# Side-chain swaps in a nanobody against UPF0248 protein YN1551_2990

The target was UPF0248 protein YN1551_2990 from Saccharolobus islandicus.

Target sequence: MKIKDAVNMIRWEYREKIDDYVIIIIDRLTENGLKEISFSELDAVDNNYLYLKSEENTVIPLHRVLMIKRKSDNALIWKR

Starting nanobody, numbered sequentially along the chain: EVQLVESGGGVVQPGGSLRLSCAASGFTFDDTVLYWYRQAAGIERELIASITWFGDKDYVDSVKGRFTISRDNSENTMYLQMNSLRAEDTGLYYCAAFDINLAVSLTEFYWGQGTLVTVSS

Modelled complex:
Amino acid sequence: MKIKDAVNMIRWEYREKIDDYVIIIIDRLTENGLKEISFSELDAVDNNYLYLKSEENTVIPLHRVLMIKRKSDNALIWKR
Amino acid sequence: EVQLVESGGGVVQPGGSLRLSCAASGFTFDDTVLYWYRQAAGIERELIASITWFGDKDYVDSVKGRFTISRDNSENTMYLQMNSLRAEDTGLYYCAAFDINLAVSLTEFYWGQGTLVTVSS
Repeated sequence: MKIKDAVNMIRWEYREKIDDYVIIIIDRLTENGLKEISFSELDAVDNNYLYLKSEENTVIPLHRVLMIKRKSDNALIWKR
Repeated sequence: EVQLVESGGGVVQPGGSLRLSCAASGFTFDDTVLYWYRQAAGIERELIASITWFGDKDYVDSVKGRFTISRDNSENTMYLQMNSLRAEDTGLYYCAAFDINLAVSLTEFYWGQGTLVTVSS
């Protein structure tokens, strides 16, 4: 399953518990090169980008997405 | 018991090469992001290279073109090939692992003890 489809499936299927899902991306600015983004911060996704609900309209390229996890049980939902 | 054991450090002249190894046990090596960090005296530990479970590599600018990270999942071992070494590469080199299945937070790493690299100038 491609990352866009996985993101859209989670947003539709688990909308009542969306705060429980996180996206892990590559981010060179952090100590370990990883950053966590909550699905509650997500505005939209297309074929190339995640769009965040931020005042600056932050955009994250999909190729930086490594995995999706569920926080409540630490489940690995999707990985590249 | 999780273990990461670095080896291959030593003293080398500027322009020389070293190959560091990181042998791992006690966890599922294949499902990890693996890292090399270094720490020079008196400064904070620096992430210098990483490699994902699917083979994507990344490097800090100061080592690009000189250092190569690699992994051998059949041997549970990660490597750092260091070429064209400079005095500023001197420091303690650590391997680290992030288990994508078990880690609960992004700071939950397994760490090695470090191996010392000295580039005499």

All structures and binding outcomes described here were computed, not measured.

## Variant 1: W53Q/F98W/N101Y

Combining W53Q in CDR2 with F98W and N101Y in CDR3 greatly reduced predicted binding. In the starting nanobody, Trp53 lay against the target's Leu66 and Lys79 and hydrogen-bonded to the backbone of Arg80. Binder Phe98 covered target Leu34 and Met67, while binder Asn101 made a backbone hydrogen bond to target Asn74.

The variant could not be placed reliably on the target. Losing the broad ring at 53 or crowding position 98 might have been responsible, but neither swap was tested alone. The starting design remained the reference, the best so far and the basis for the next variant.

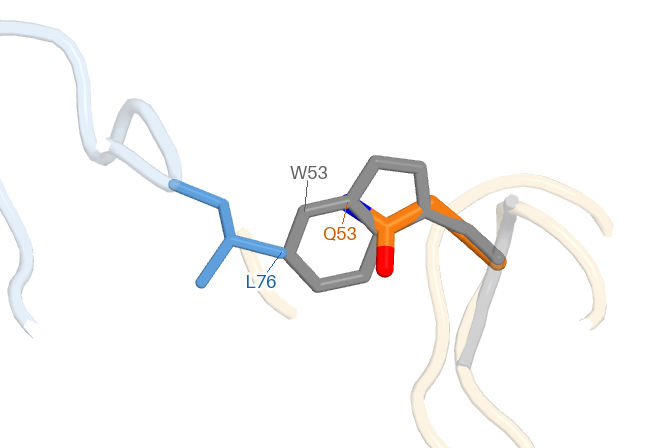
W53Q and target Leu76, with the old binder overlaid on the new pose, the old side chain in gray, the new one in orange and the target in blue. These views use one predicted model apiece and draw its polar contacts as dashes; the text goes by what most predictions agree on, which may be fewer bonds.

## Variant 2: L102E

The CDR3 swap L102E improved predicted binding. Both leucine and glutamate made a backbone hydrogen bond to target Asn74, so the contacts did not explain the gain. One possibility is that the side chain faced water, where a carboxylate is more comfortable than a hydrocarbon. This variant became the reference, and Glu102 was carried forward.

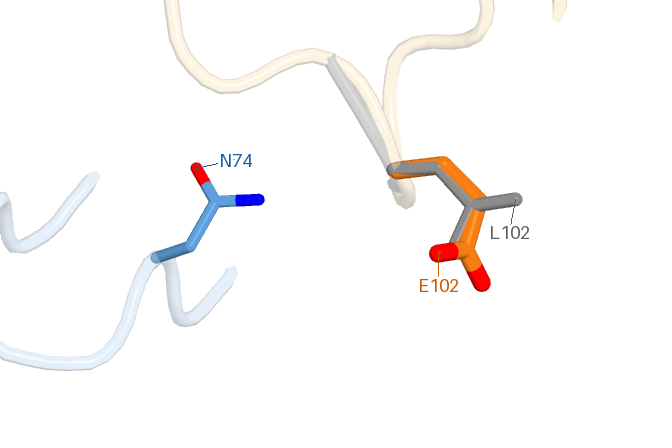
L102E beside target Asn74.

## Variant 3: Y35F/W53Q

Pairing Y35F in CDR1 with W53Q in CDR2 was computed to be strongly unfavorable. Binder Tyr35 had rested on target Asn32 and hydrogen-bonded to its backbone, a bond that phenylalanine has no hydroxyl to make. Glutamine at 53 offered much less surface than tryptophan for covering target Leu66 and Lys79. No dependable complex emerged, and either loss could have contributed. Neither swap was kept.

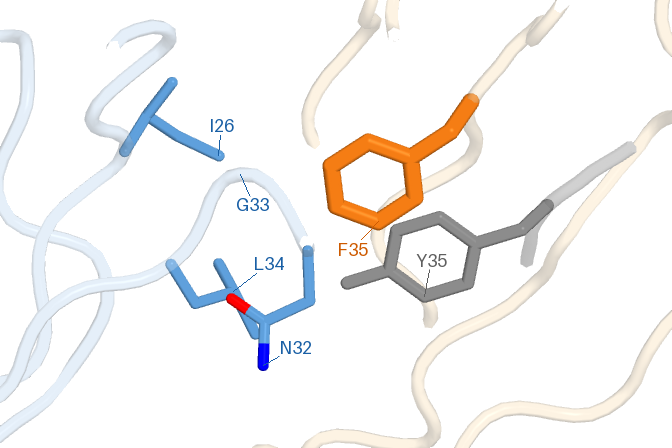
Y35F with target Ile26, Asn32, Gly33 and Leu34.

## Variant 4: F109H

Predicted binding was essentially unchanged by F109H in CDR3. Histidine leaned on target Asn32 as phenylalanine had, and added a hydrogen bond to its backbone. Elsewhere, binder Arg45 gained a salt bridge to target Glu31 and binder Ile100 reached target Lys79, while binder Glu102 lost its backbone bond to target Asn74.

New polar contacts need not bring a net gain, because the groups involved must first give up their bonds to water. The reference kept Phe109.

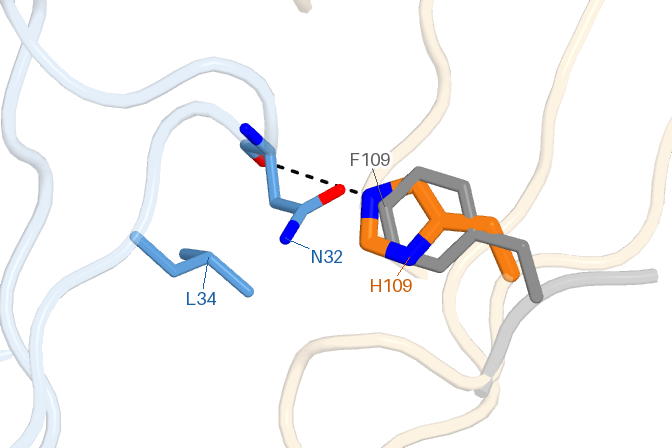
F109H near target Asn32 and Leu34.

## Variant 5: Y35T/I100W

With Y35T in CDR1 and I100W in CDR3, predicted binding was sharply reduced. Threonine was probably too short to reproduce the tyrosine's contacts with target Asn32. Binder Ile100 had fitted against the nonpolar side chains of target Met67 and Leu76, with a backbone hydrogen bond to Lys69, and tryptophan may have been too bulky there. Without a trustworthy bound structure, both explanations remained inferences. The pair was discarded.

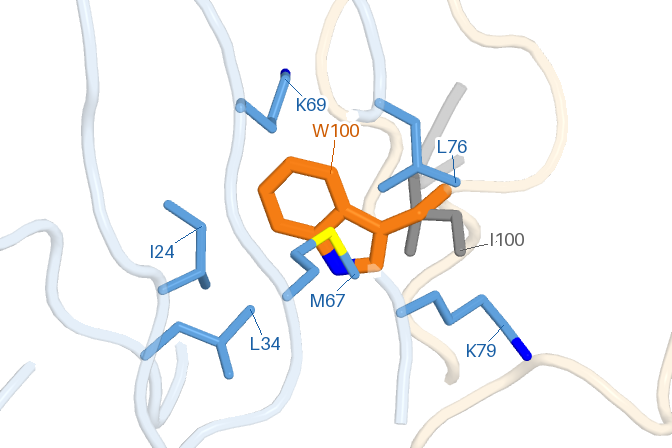
I100W among target Ile24, Leu34, Met67, Lys69, Leu76 and Lys79.

## Variant 6: D31E/W53E/D58Q

D31E in CDR1, together with W53E and D58Q in CDR2, was computed to be highly unfavorable. In the reference, binder Asp31 only grazed target Lys79, whereas binder Asp58 lay against target Arg28 and formed a salt bridge with it.

The variant's position on the target was uncertain. Neutral glutamine could not have preserved that salt bridge, and glutamate at 53 put a charge where a ring had covered target Leu66. Either may have outweighed any attraction to the target's Lys79 and Arg80. The reference stayed as it was.

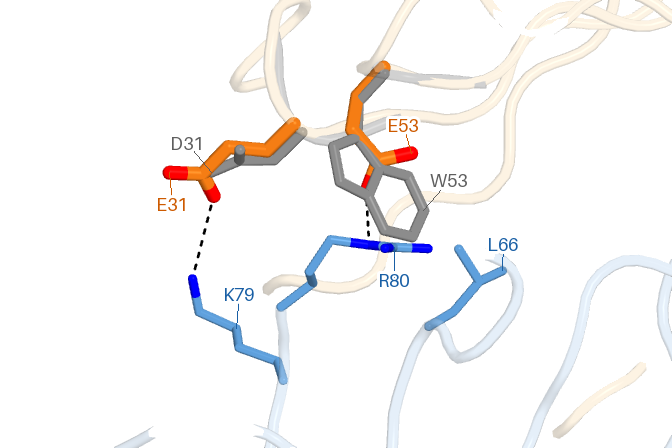
W53E and D31E with target Leu66, Lys79 and Arg80, the old binder overlaid on the new pose.

## Variant 7: V104P

V104P in CDR3 reduced predicted binding. Both valine and proline only brushed target Asn74, but the binder's nearby Asn101 and Glu102 lost their backbone hydrogen bonds to it, and Trp53 lost contact with target Lys79. Proline restricts the backbone, so it may have bent the loop away from its bonding geometry.

New links from binder Tyr59 and Asp61 to target Arg28, and from binder Ile100 to target Lys79, did not make up the difference. The swap was dropped.

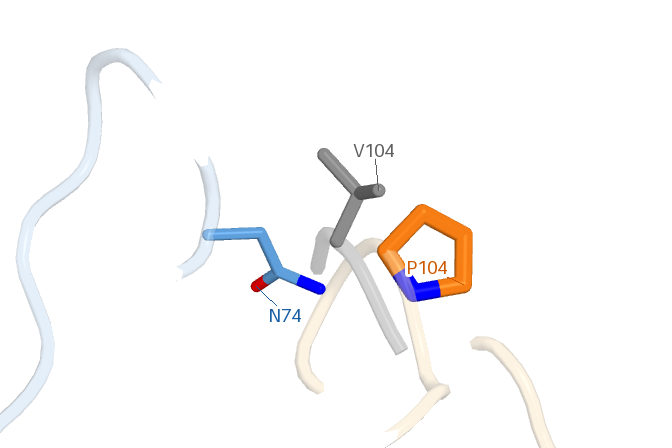
V104P beside target Asn74.

## Variant 8: L106W

A large reduction in predicted binding followed the single CDR3 swap L106W. Leucine had nestled among the target's strand residues Ile24, Leu34, Lys35 and Glu36, while its backbone hydrogen-bonded to Asn32. With tryptophan, no convincing bound arrangement was found. Since nothing else changed, the loss could be assigned to this position, most likely because the rigid indole did not fit the space that leucine filled. Tryptophan was not retained.

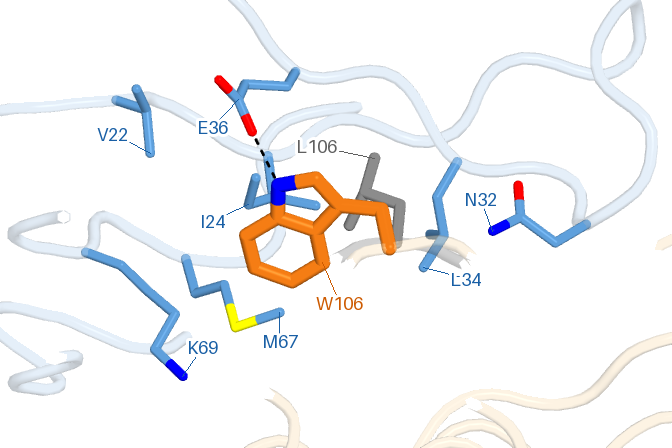
L106W with nearby target residues, including Ile24, Asn32, Leu34 and Glu36.

## Variant 9: T107S

T107S in CDR3 left predicted binding about the same. Threonine and serine each made only glancing contact with target Asn32, suggesting that the deleted methyl group contributed little. Binder Asp58 lost its close packing against target Arg28, with no evident cost. The reference kept Thr107.

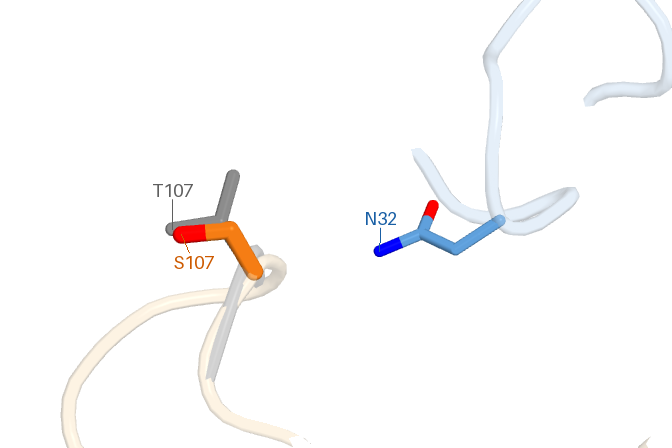
T107S next to target Asn32.

## Variant 10: W53F/D99N/L106I

Predicted binding was much reduced when W53F in CDR2 was joined by D99N and L106I in CDR3. The complex was too uncertain to read new contacts from. Phenylalanine kept a ring at 53 but lacked the indole NH that could bond to the backbone of target Arg80. Binder Asp99 had no stable target contact, though it might have supported the loop's shape, and isoleucine changed the branching at 106 without changing size. No single swap could be blamed, and the set was rejected.

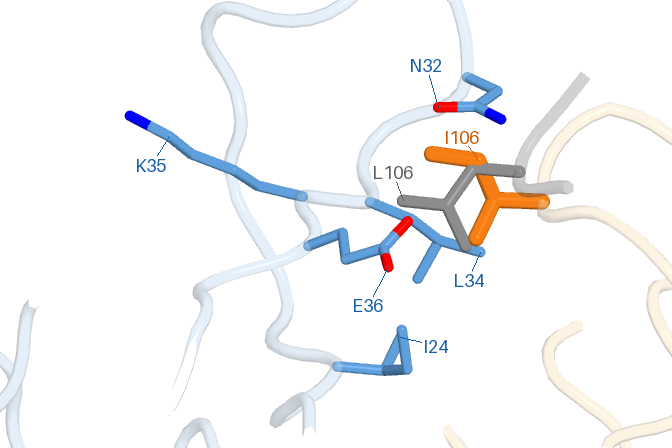
L106I with target Ile24, Asn32, Leu34, Lys35 and Glu36.

## Variant 11: N101Y/V104R/F109L

The CDR3 combination N101Y/V104R/F109L was computed to be favorable. Tyr101 preserved the backbone hydrogen bond to target Asn74 and added packing against target Leu76. Arg104 lay against Asn74, which valine had hardly reached, and binder Ile100 gained contact with target Lys79. Leu109, by contrast, gave up most of phenylalanine's contact with target Asn32.

The longer side chains at 101 and 104 plausibly extended the interface, although their effects were not isolated. All three swaps entered the new reference. N101Y had also been part of variant 1, a reminder that a poor result for a group does not rule out each member.

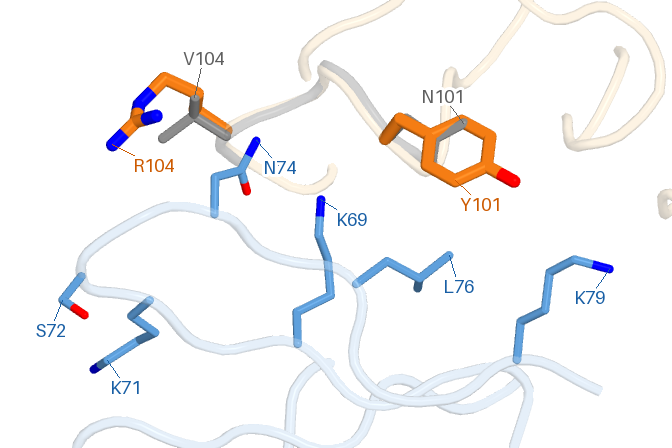
N101Y and V104R with target residues including Lys69, Asn74, Leu76 and Lys79.

## Variant 12: Y35T/I100Y

Introducing Y35T in CDR1 alongside I100Y in CDR3 reduced predicted binding severely. Thr35 made no lasting contact with the target, so tyrosine's packing and hydrogen bond at target Asn32 were gone. Tyr100 retained isoleucine's contacts, but binder Phe98 came away from target Met67, and binder Tyr101 and Glu102 lost their backbone bonds to target Asn74.

New contacts from binder Thr52, Trp53 and Tyr59 did not compensate. The shortened side chain at 35, a displacement of CDR3 by the ring at 100, or both could account for the result. Neither swap was carried forward.

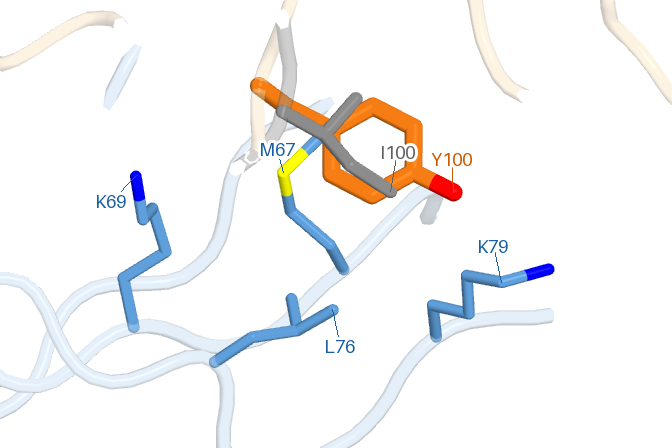
I100Y with target Met67, Lys69, Leu76 and Lys79.

## Variant 13: Y101R/L106I

Y101R/L106I, both in CDR3, slightly improved predicted binding. Arg101 kept the backbone bond to target Asn74 and the contact with Leu76, and added a backbone bond to Lys69. Arginine's long side chain can supply packing surface much as a ring does. Ile106 reproduced leucine's contacts, consistent with a site suited to that size, and binder Trp53 gained contact with target Met67. The small gain could not be divided between the swaps, and both passed into the reference.

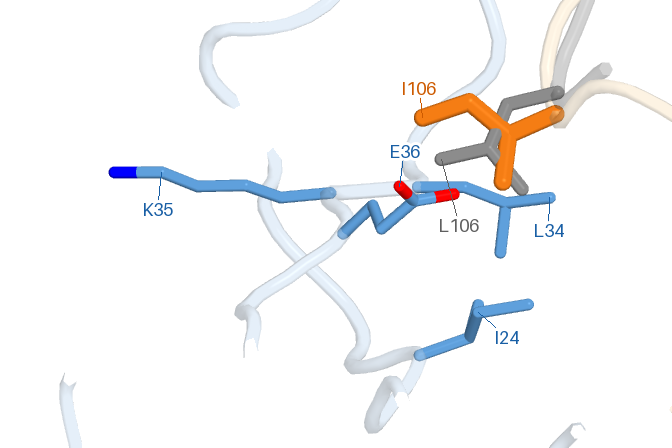
L106I with target Ile24, Leu34, Lys35 and Glu36.

## Variant 14: R104N/T107N

The CDR3 pair R104N/T107N was computed to be roughly neutral. Asn104 only skimmed target Asn74, where arginine had packed, and Asn107 stayed as marginal to target Asn32 as threonine had been. Binder Arg101 lost its backbone bond to target Lys69, while binder Lys64 no longer sat near the like charge of target Arg28. These effects may have been small or may have offset each other. The reference was retained.

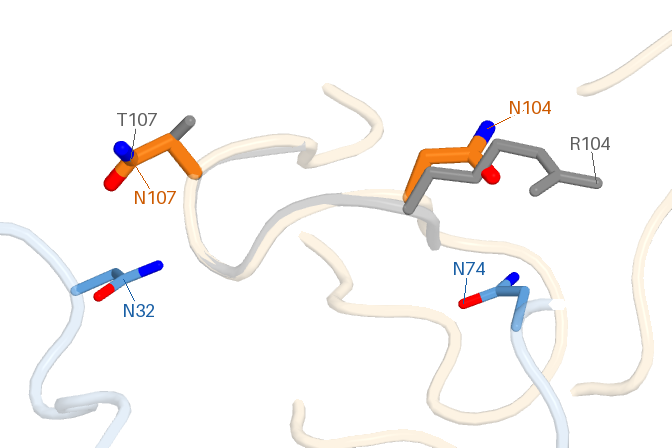
R104N and T107N with target Asn32 and Asn74.

## The final design: N101R/L102E/V104R/L106I/F109L

Variant 13 was the best design overall, with predicted binding greatly improved over the start and a confidently modelled interface. All of its changes lay in CDR3.

Final sequence: EVQLVESGGGVVQPGGSLRLSCAASGFTFDDTVLYWYRQAAGIERELIASITWFGDKDYVDSVKGRFTISRDNSENTMYLQMNSLRAEDTGLYYCAAFDIREARSITELYWGQGTLVTVSS

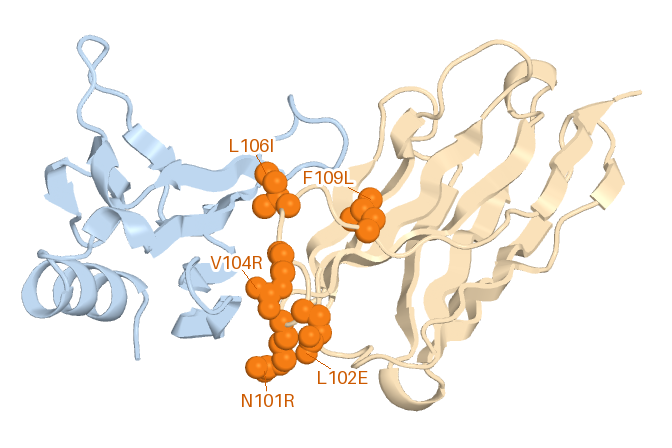
The whole final complex, with the target in pale blue, the binder in pale orange and the side chains that differ from the start as orange spheres.

## What this target wants from a binder

The predictions favored a CDR3 whose backbone, from 100 to 103, hydrogen-bonded to target Lys69 and Asn74, with Phe98 and Ile100 covering the target's nonpolar Leu34, Met67 and Leu76. They favored leucine or isoleucine at 106 and glutamate over leucine at 102. A long side chain at 101 that reached target Leu76 accompanied further gains, while positions 107 and 109 tolerated the swaps tried.

Outside CDR3, the favored designs kept Tyr35 on target Asn32, Trp53 and Phe54 against target Leu66 and Arg80, and Asp58 paired with target Arg28. Every variant that replaced Tyr35 or Trp53 had far weaker predicted binding. Other swaps were always present, but the pattern suggested that both sites need a ring able to donate a hydrogen bond.

The clearest things to avoid in the predictions were tryptophan at 106 and proline at 104, each tested alone. Large aromatics at 100 were also suspect, though they were only tried together with Y35T.